# Side-chain changes at the interface of a minibinder with YjcQ

## The target and its site

The target is YjcQ, a protein from the Bacillaceae, and the chain used here may be a single domain of it.

Target sequence: MDNKEKMLHILKAYYDKKMFSKKIEFKETDFEYGRHEAAFYLSNLERDGLLEFDGEVIRTGGQRHPKYNNSVSMIWWSNADITRDGEIELKENGLI

Starting binder, an 88-residue miniprotein: GPPISKEEAIAFLKKMGGIPEKDYQPIINVFEKAVRVLESGEYKDPKDAFLSKVQDADINMSKKQVLALQALFLEKFKEYEKEKKLNQ

Structure prediction before any mutation:
């Protein structure tokens, strides 16, 4: 999967959370670079208005990852929700 | 060595509830790994060290469960540091 596909995969999981009451269950092993890669995608999704964060989602801590230039000690996956723009993005990509 | 005995950690996990026994040893390992990264200097804040090693372990826990274990780790790490200084 390229970065776009992985971000859409994350966004779809949040759609399923909203519409079907499913939990977000991503693991470190779901990403080649673990939580640092995941946090990079979550940050981009929030910046683009496709997810909204309610409180802490990405906890900054530890050494900076050389590829993603971020410091991530933890991700609180449940503190984010899909926006209307996020649903439109999924529809435009044929995922809903 | 870990900052908490295996027996004390298991008792806490049983009292807390909601954690399958198969995950007890991985959680105990998180406590030791968090101490290791604090001692090496990779982490300076015990909260971040603990949360990072919880995240690495991929254990299915609620936020409430993680925060309860974090509180226990902080208490035990403080005691661990005192004992280490007394033995220098």
């Amino acid at each position: 999967m390229d970065n776009k596909e992985k971000m859409l995969h994350i966004l779809k999981a949040y759609y399923d959370k909203k519409m079907f009451s499913k939990k977000i269950e991503f693991k470190e092993t779901d990403f080649e670079y673990g939580r640092h890669e995941a946090a990079f995608y979550l940050s981009n999704l929030e910046r683009d208005g496709l997810l909204e964060f309610d409180g802490e989602v990405i906890r900054t801590g530890g050494q900076r990852h050389p590829k993603y230039n971020n410091s991530v000690s933890m991700i609180w996956w449940s503190n984010a929700d899909i926006t209307r723009d996020g649903e439109i993005e999924l529809k435009e990509n044929g995922l809903i | 060595g870990p900052p908490i005995s295996k027996e004390e950690a298991i008792a806490f996990l049983k009292k807390m509830g909601g954690i399958p026994e198969k995950d007890y040893q991985p959680i105990i390992n998180v406590f030791e790994k968090a101490v290791r990264v604090l001692e090496s200097g990779e982490y300076k804040d015990p909260k971040d060290a603990f949360l990072s090693k919880v995240q690495d372990a991929d254990i299915n826990m609620s936020k409430k469960q993680v925060l309860a274990l974090q509180a226990l780790f902080l208490e035990k790490f403080k005691e661990y540091e005192k004992e280490k200084k007394l033995n220098q």

The site spans the target's helical residues E28 and R35, strand residues R59, S73, M74 and I75, and loop residues including K27, G61, G62, Q63 and W76. The binder meets it with its third and fourth helices and adjoining loops. All structures and binding effects described here are computed predictions, not laboratory measurements. Each mutant is made from the current lead, initially the starting binder, and compared with it.

## The third helix and its flanking loops

D58Q changes a binder loop aspartate that lies against target K27 and E28 and hydrogen-bonds to the E28 backbone. Taken on its own, it is predicted to disfavor binding, and the lead stands. The mutant has no reliable placement on the target, so its contacts are unknown. A longer, uncharged side chain may suit this spot beside a lysine less well.

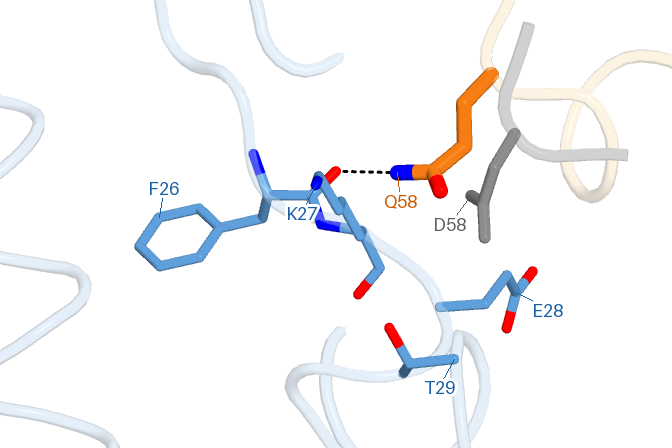
D58Q near target K27 and E28, with the old side chain in gray, the new one in orange and target residues in blue. Only one of the repeated predictions is pictured each time, with dashes for its possible hydrogen bonds; some don't hold up in repeat predictions, and the text doesn't count them.

In E42D+D48N+L51F, binder E42 starts against target Q63, and L51 against target R59, M74 and W76. Binder D48 forms a salt bridge with target R59, rests on G61 and S73, and hydrogen-bonds to S73. With these changes, the target is expected to find the binder a looser partner, and they are dropped. No dependable complex emerges. Neutralizing the aspartate or crowding the leucine's space could be responsible, but the effects cannot be separated.

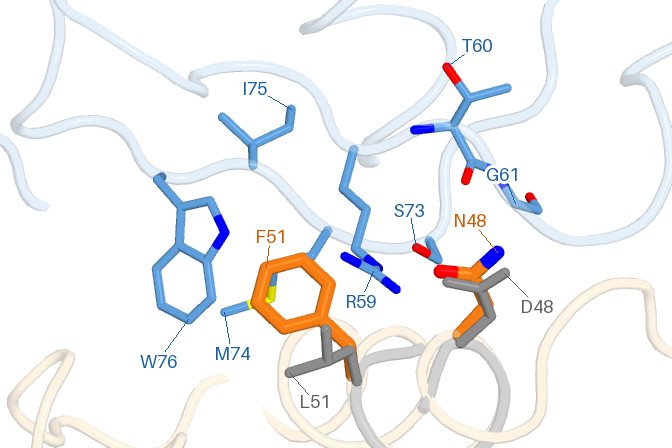
D48N+L51F, superposed on the earlier design's pose, with target R59, S73, M74 and W76.

E42M alters only the binder loop glutamate that leans on target Q63. In terms of predicted binding, it is a step backward from the current lead and is not kept. The mutant's position is uncertain, and the glutamate's modest contact does not explain the loss.

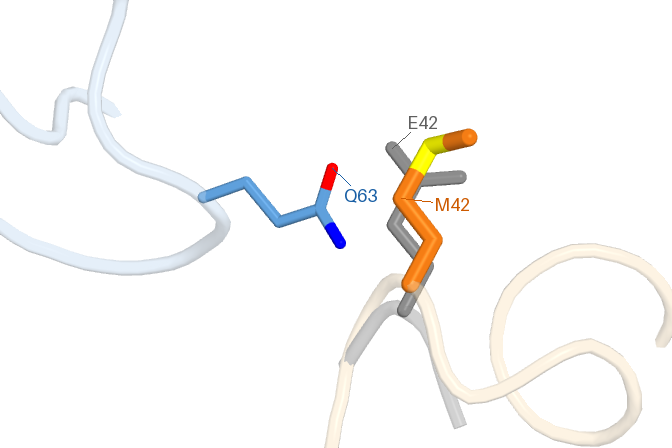
E42M beside target Q63.

Q55Y replaces a glutamine on the binder's third helix that contacts target R35 and M74 and hydrogen-bonds to the I75 backbone. Carrying it, the modelled complex appears more stable, and this mutant becomes the current lead. The tyrosine lies against target E28, R35, M74 and I75 and hydrogen-bonds to W77. Its ring probably fills the space between the target's helix and strand more fully while still offering a polar tip. That seems to outweigh losses nearby: binder S52 no longer packs against target S73, and binder D58 lets go of target E28.

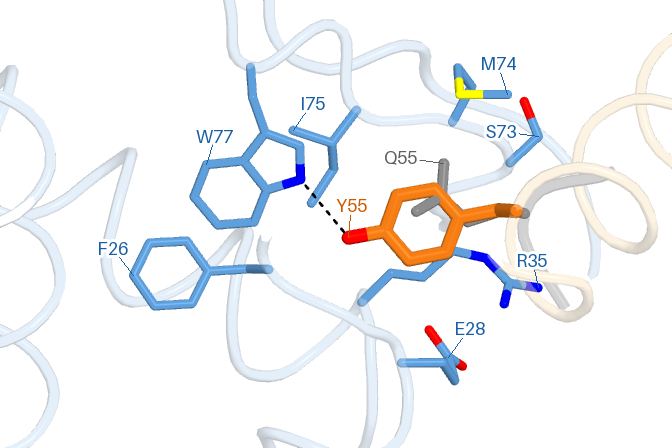
Q55Y among target E28, R35, M74, I75 and W77.

E42A+D48N+K63R involves binder E42, which now has a backbone hydrogen bond with target Q63, binder D48, paired with target R59, and binder K63, which lies on target W76. Taken together, the changes are predicted to disfavor binding strongly and are discarded. The binding arrangement is unresolved. Asparagine cannot form the salt bridge to R59, a plausible cost, though the other changes may contribute.

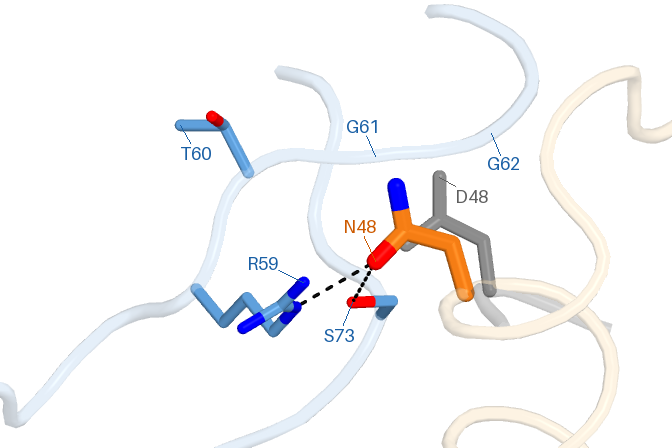
D48N with target R59, G61 and S73.

## Around target W76, W77 and K23

K63Q changes the lysine on the binder's fourth helix that rests on target W76. If it is engineered into the binder, the target is predicted to find a tighter partner, and the mutant takes over as the current lead. The glutamine stays on W76 and adds a hydrogen bond to target N79. A neutral amide, able to donate or accept hydrogen bonds, may suit this spot better than a long cation. Elsewhere, binder N60 gains a hydrogen bond to target K23, while binder E42 stops packing against target Q63.

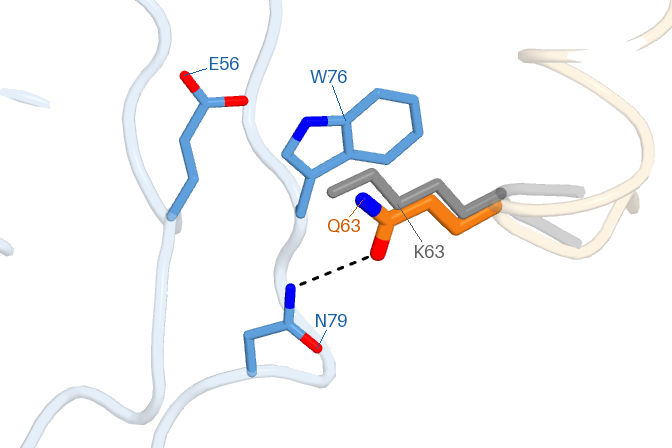
K63Q with target W76 and N79.

V66Y changes another fourth-helix residue, a valine that also sits on target W76. For predicted binding, it is a large step backward and is rejected. The mutant cannot be placed with confidence. There may be room against the tryptophan for a compact aliphatic group but not for a tyrosine ring.

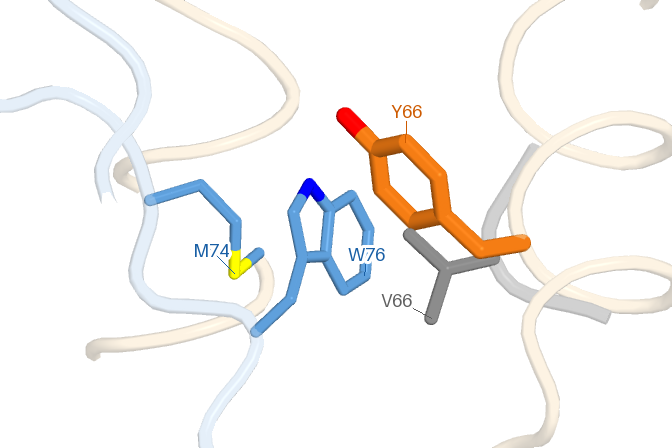
V66Y, superposed on the earlier design's pose, with target M74 and W76.

Y55Q returns the binder's tyrosine, which spans target E28, R35, M74 and I75 and bonds to W77, to glutamine. With this change, the computed complex appears far less stable than the current lead, so the tyrosine stays. The glutamine resumes its original contacts but reaches neither E28 nor W77. The hydrogen bonds from binder E42 to target Q63 and from binder N60 to target K23 also disappear. The reversal supports the inference that the ring's wider coverage matters.

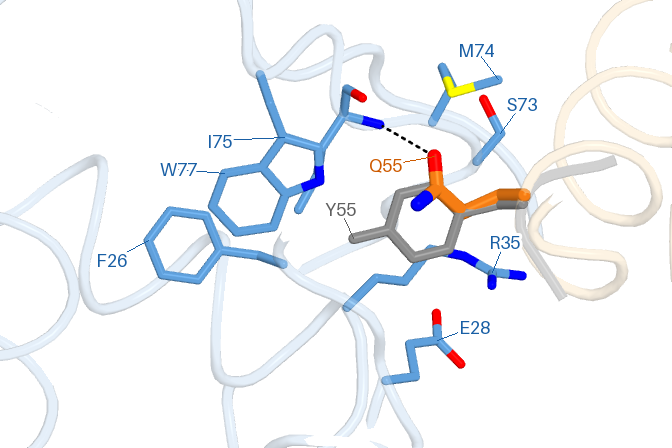
Y55Q among target E28, R35, M74, I75 and W77.

Q63R replaces the binder glutamine that lies on target W76 and bonds to N79. By itself, it is predicted to disfavor binding strongly, and glutamine is retained. Arginine still contacts W76 but lacks the N79 bond, and the same hydrogen bonds of binder E42 and N60 are lost. Since lysine also does less well here, lying on the tryptophan seems to be only part of this position's role.

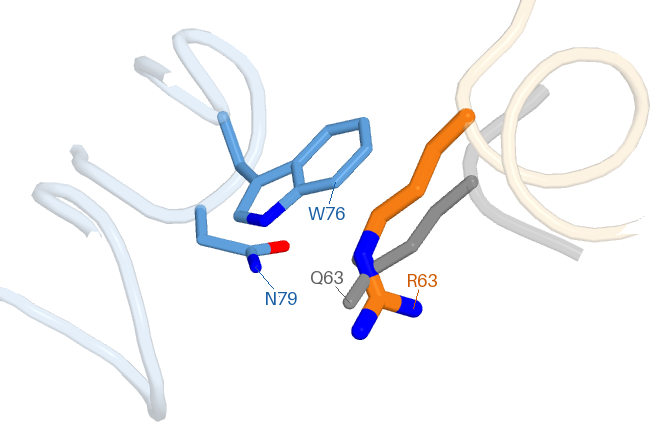
Q63R with target W76 and N79.

N60Q lengthens the binder loop asparagine that hydrogen-bonds to target K23. The target is expected to find this mutant an essentially unchanged partner, and the lead remains as it is. The glutamine only grazes target E25, while binder E42 trades its backbone hydrogen bond with target Q63 for simple packing. These peripheral bonds seem to contribute little.

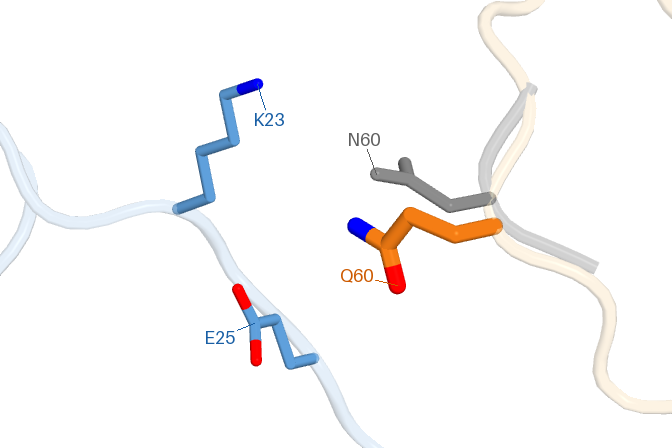
N60Q near target K23 and E25.

## The third helix along target R35, R59 and S73

P2K+S52A+D56E combines a change at binder P2, which has no lasting target contact, with changes on the third helix. There, binder S52 makes a backbone-to-backbone hydrogen bond with target S73, and binder D56 forms a salt bridge with target R35 while lying near the like-charged E28. In terms of predicted binding, the set is a large improvement and becomes the current lead.

Binder K2 likewise has no lasting contact, and A52 keeps the backbone bond, which needs no hydroxyl. Binder E56 retains the salt bridge and now packs against E28, despite their shared charge. Binder E42 loses its backbone bond to target Q63, and binder V54 its packing on target M74. Alanine may steady the helix and glutamate may reach R35 more comfortably, but no change can be credited individually.

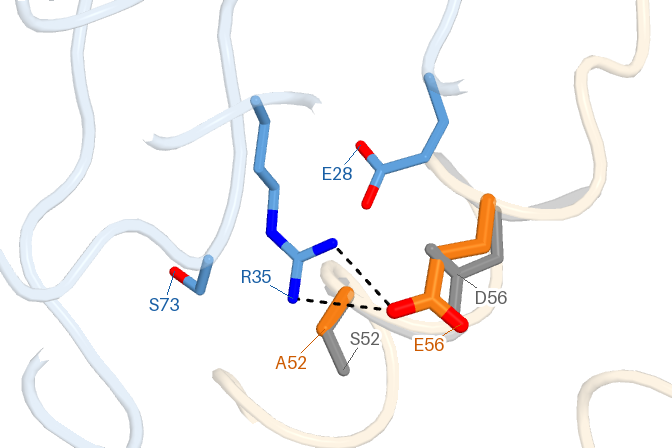
S52A+D56E with target E28, R35 and S73.

In P26E+E42K+D58G, binder P26 has no persistent target contact, E42 only brushes target Q63, and D58 by now packs and forms a salt bridge with target K27. Carrying these changes, the modelled complex appears more stable, and the mutant is adopted as the current lead. Binder E26 and K42 are as uninvolved as their predecessors, while G58 makes a backbone hydrogen bond with K27. Binder N60 loses its bond to target K23. Glycine may let the loop settle closer to the target, although its share of the gain is not isolated.

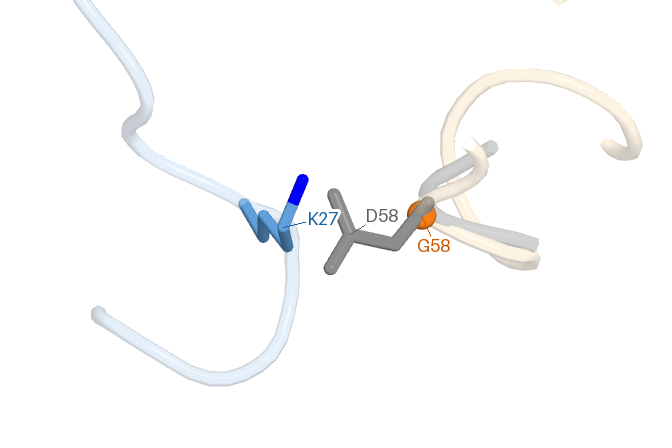
D58G beside target K27.

D48Y replaces the binder aspartate that pairs with target R59, sits on G61 and S73, and bonds to S73. Taken alone, it is predicted to disfavor binding heavily and is not carried forward. No trustworthy arrangement is found. Tyrosine removes the negative charge and adds bulk close to the target's backbone, and either could be costly.

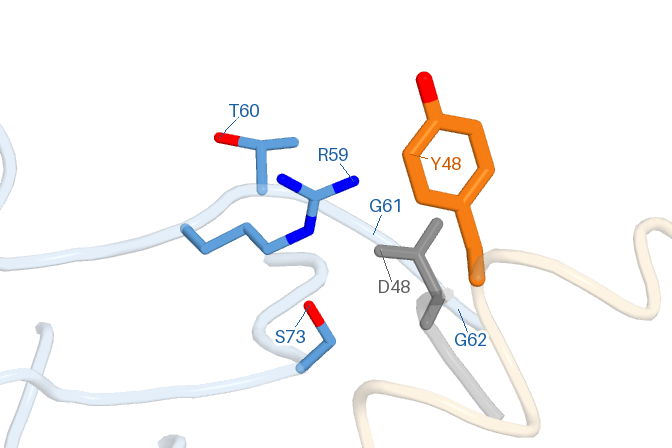
D48Y, superposed on the earlier design's pose, with target R59, G61 and S73.

Y43F removes the hydroxyl from a binder loop tyrosine that rests on target G62 and, in the current lead, hydrogen-bonds to target R35. The target is predicted to hold this mutant about as tightly, and the tyrosine is left in place. Phenylalanine keeps the G62 contact without the hydrogen bond, which suggests that the hydroxyl is dispensable.

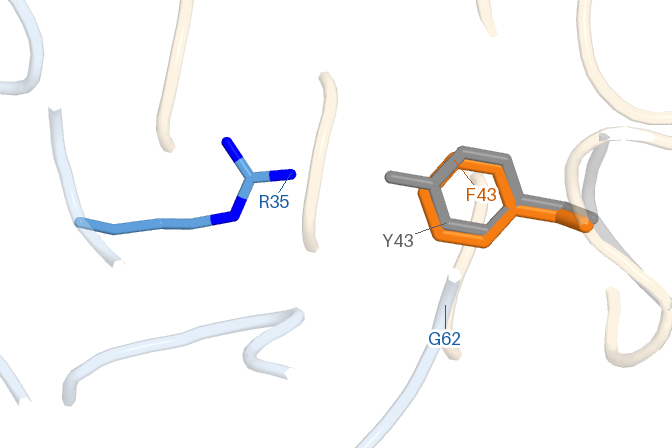
Y43F with target R35 and G62.

K47R+G58L+N60R changes binder K47, which skims target R59, along with binder G58 and N60, each now hydrogen-bonded to target K27. In predicted binding, it falls far behind the current lead and is set aside. The mutant has no well-defined placement. Leucine may crowd the loop, and the arginines may be unwelcome near the positive K27 and R59, but these possibilities cannot be told apart.

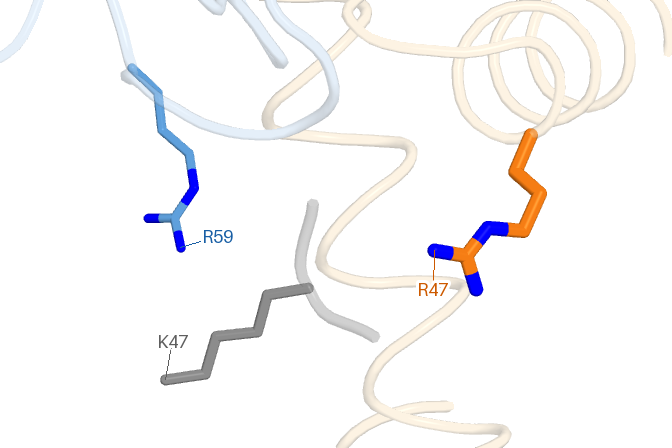
K47R, superposed on the earlier design's pose, beside target R59.

A52H enlarges the binder alanine whose backbone bonds to that of target S73. With it, the computed complex appears much less stable, and alanine is kept. Histidine preserves the backbone bond and both packs against and hydrogen-bonds to target R35. However, binder E56 loses its salt bridge to R35 and its contact with E28. The ring apparently takes R35 away from a better partner, so a new contact can come at a net cost.

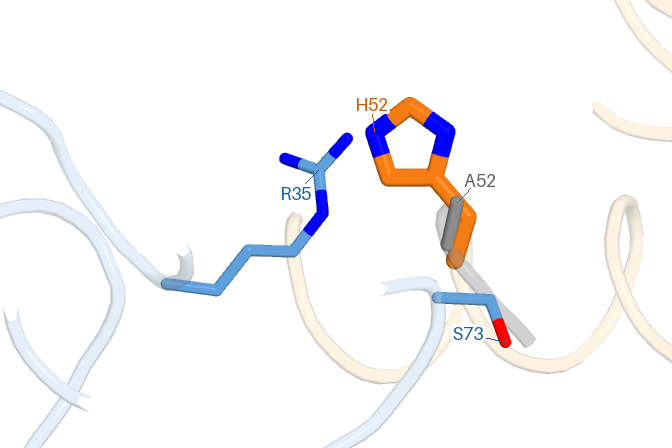
A52H with target R35 and S73.

K47L alters only the binder lysine at the margin of target R59. On its own, it is predicted to disfavor binding strongly, and the lead is unchanged. Leucine touches R59 just as lightly, so the contacts do not account for this result.

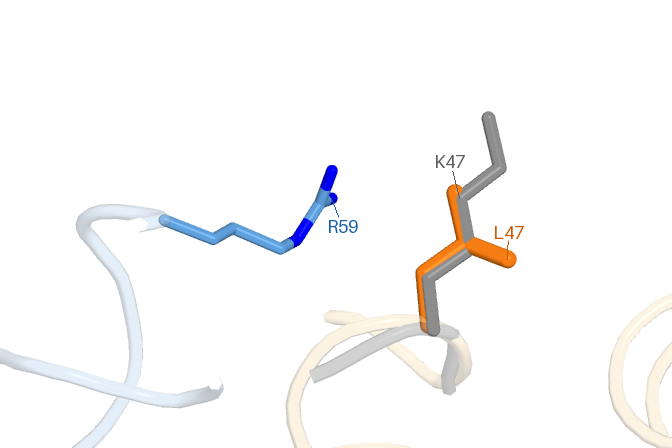
K47L beside target R59.

Y43R+L51A+N60S affects binder Y43, which meets target R35 and G62, binder L51, set against target R59, M74 and W76, and binder N60, bonded to target K27. The target is expected to find this mutant a far looser partner, and it is not retained. Its position on the target is unresolved. Alanine could leave a gap in the central hydrophobic packing, and the new arginine could repel R35, though neither effect is isolated.

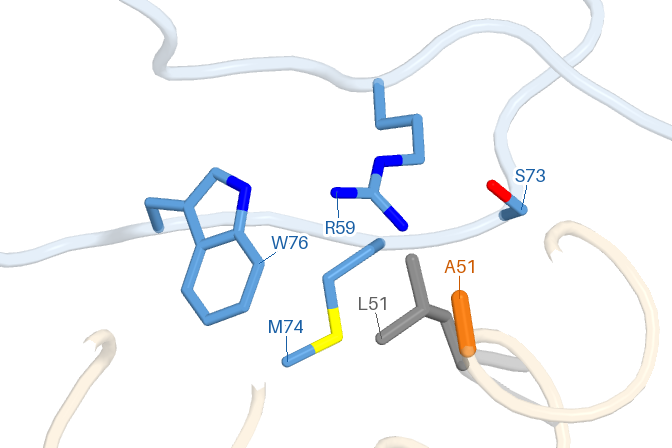
L51A with target R59, M74 and W76.

D48S shortens the binder aspartate that engages target R59, G61 and S73. In terms of predicted binding, it is a step backward from the current lead and is dropped. Serine keeps only the G61 contact, losing the salt bridge and the hold on S73. Since small and large neutral replacements both do worse, the carboxylate itself is probably what matters.

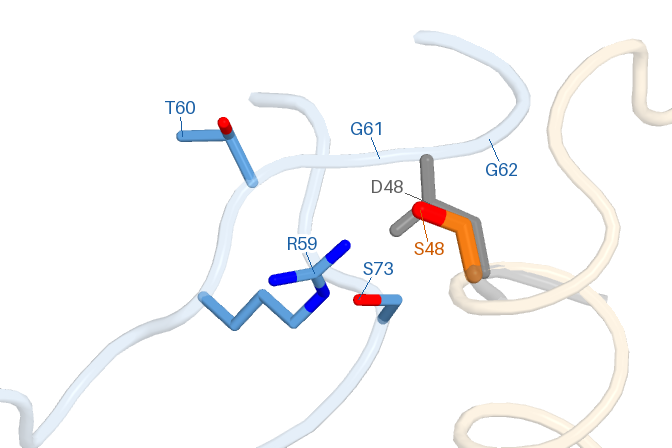
D48S with target R59, G61 and S73.

## The interface as a whole

The best design carries P2K+P26E+E42K+S52A+Q55Y+D56E+D58G+K63Q. It is predicted to bind far better than the starting binder, and its interface is modelled with confidence.

Final binder: GKPISKEEAIAFLKKMGGIPEKDYQEIINVFEKAVRVLESGKYKDPKDAFLAKVYEAGINMSQKQVLALQALFLEKFKEYEKEKKLNQ

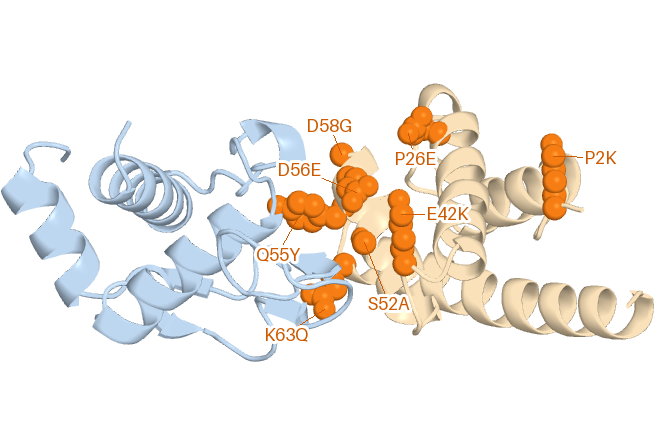
The final complex, with the target in pale blue, the binder in pale orange and side chains that differ from the start as orange spheres.

The predictions favor a binder whose third helix presents an aspartate at position 48 to target R59 and S73, and a tyrosine at 55 that covers E28, R35, M74 and I75 and bonds to W77. On the fourth helix, they favor a glutamine at 63 that lies on target W76 and reaches N79. Single changes support each of these choices. Around them, the aliphatic binder residues L51, V54, V66 and L67 cover target M74 and W76, though only V66 is tested alone.

The favored design also has a small residue at binder position 52, where the backbone pairs with target S73, a glutamate at 56 facing target R35, and a glycine at 58 beside target K27. Alanine 52, glutamate 56 and glycine 58 all arrive with other changes, so their separate value is less certain. Binder position 43 accepts tyrosine or phenylalanine, and 60 accepts asparagine or glutamine in the design tested.

The predictions argue against losing the charge at binder position 48, placing rings at 52 or 66, or using long cationic side chains at 63. They also disfavor glutamine at 55 or 58 and, for reasons the contacts leave open, methionine at 42 and leucine at 47.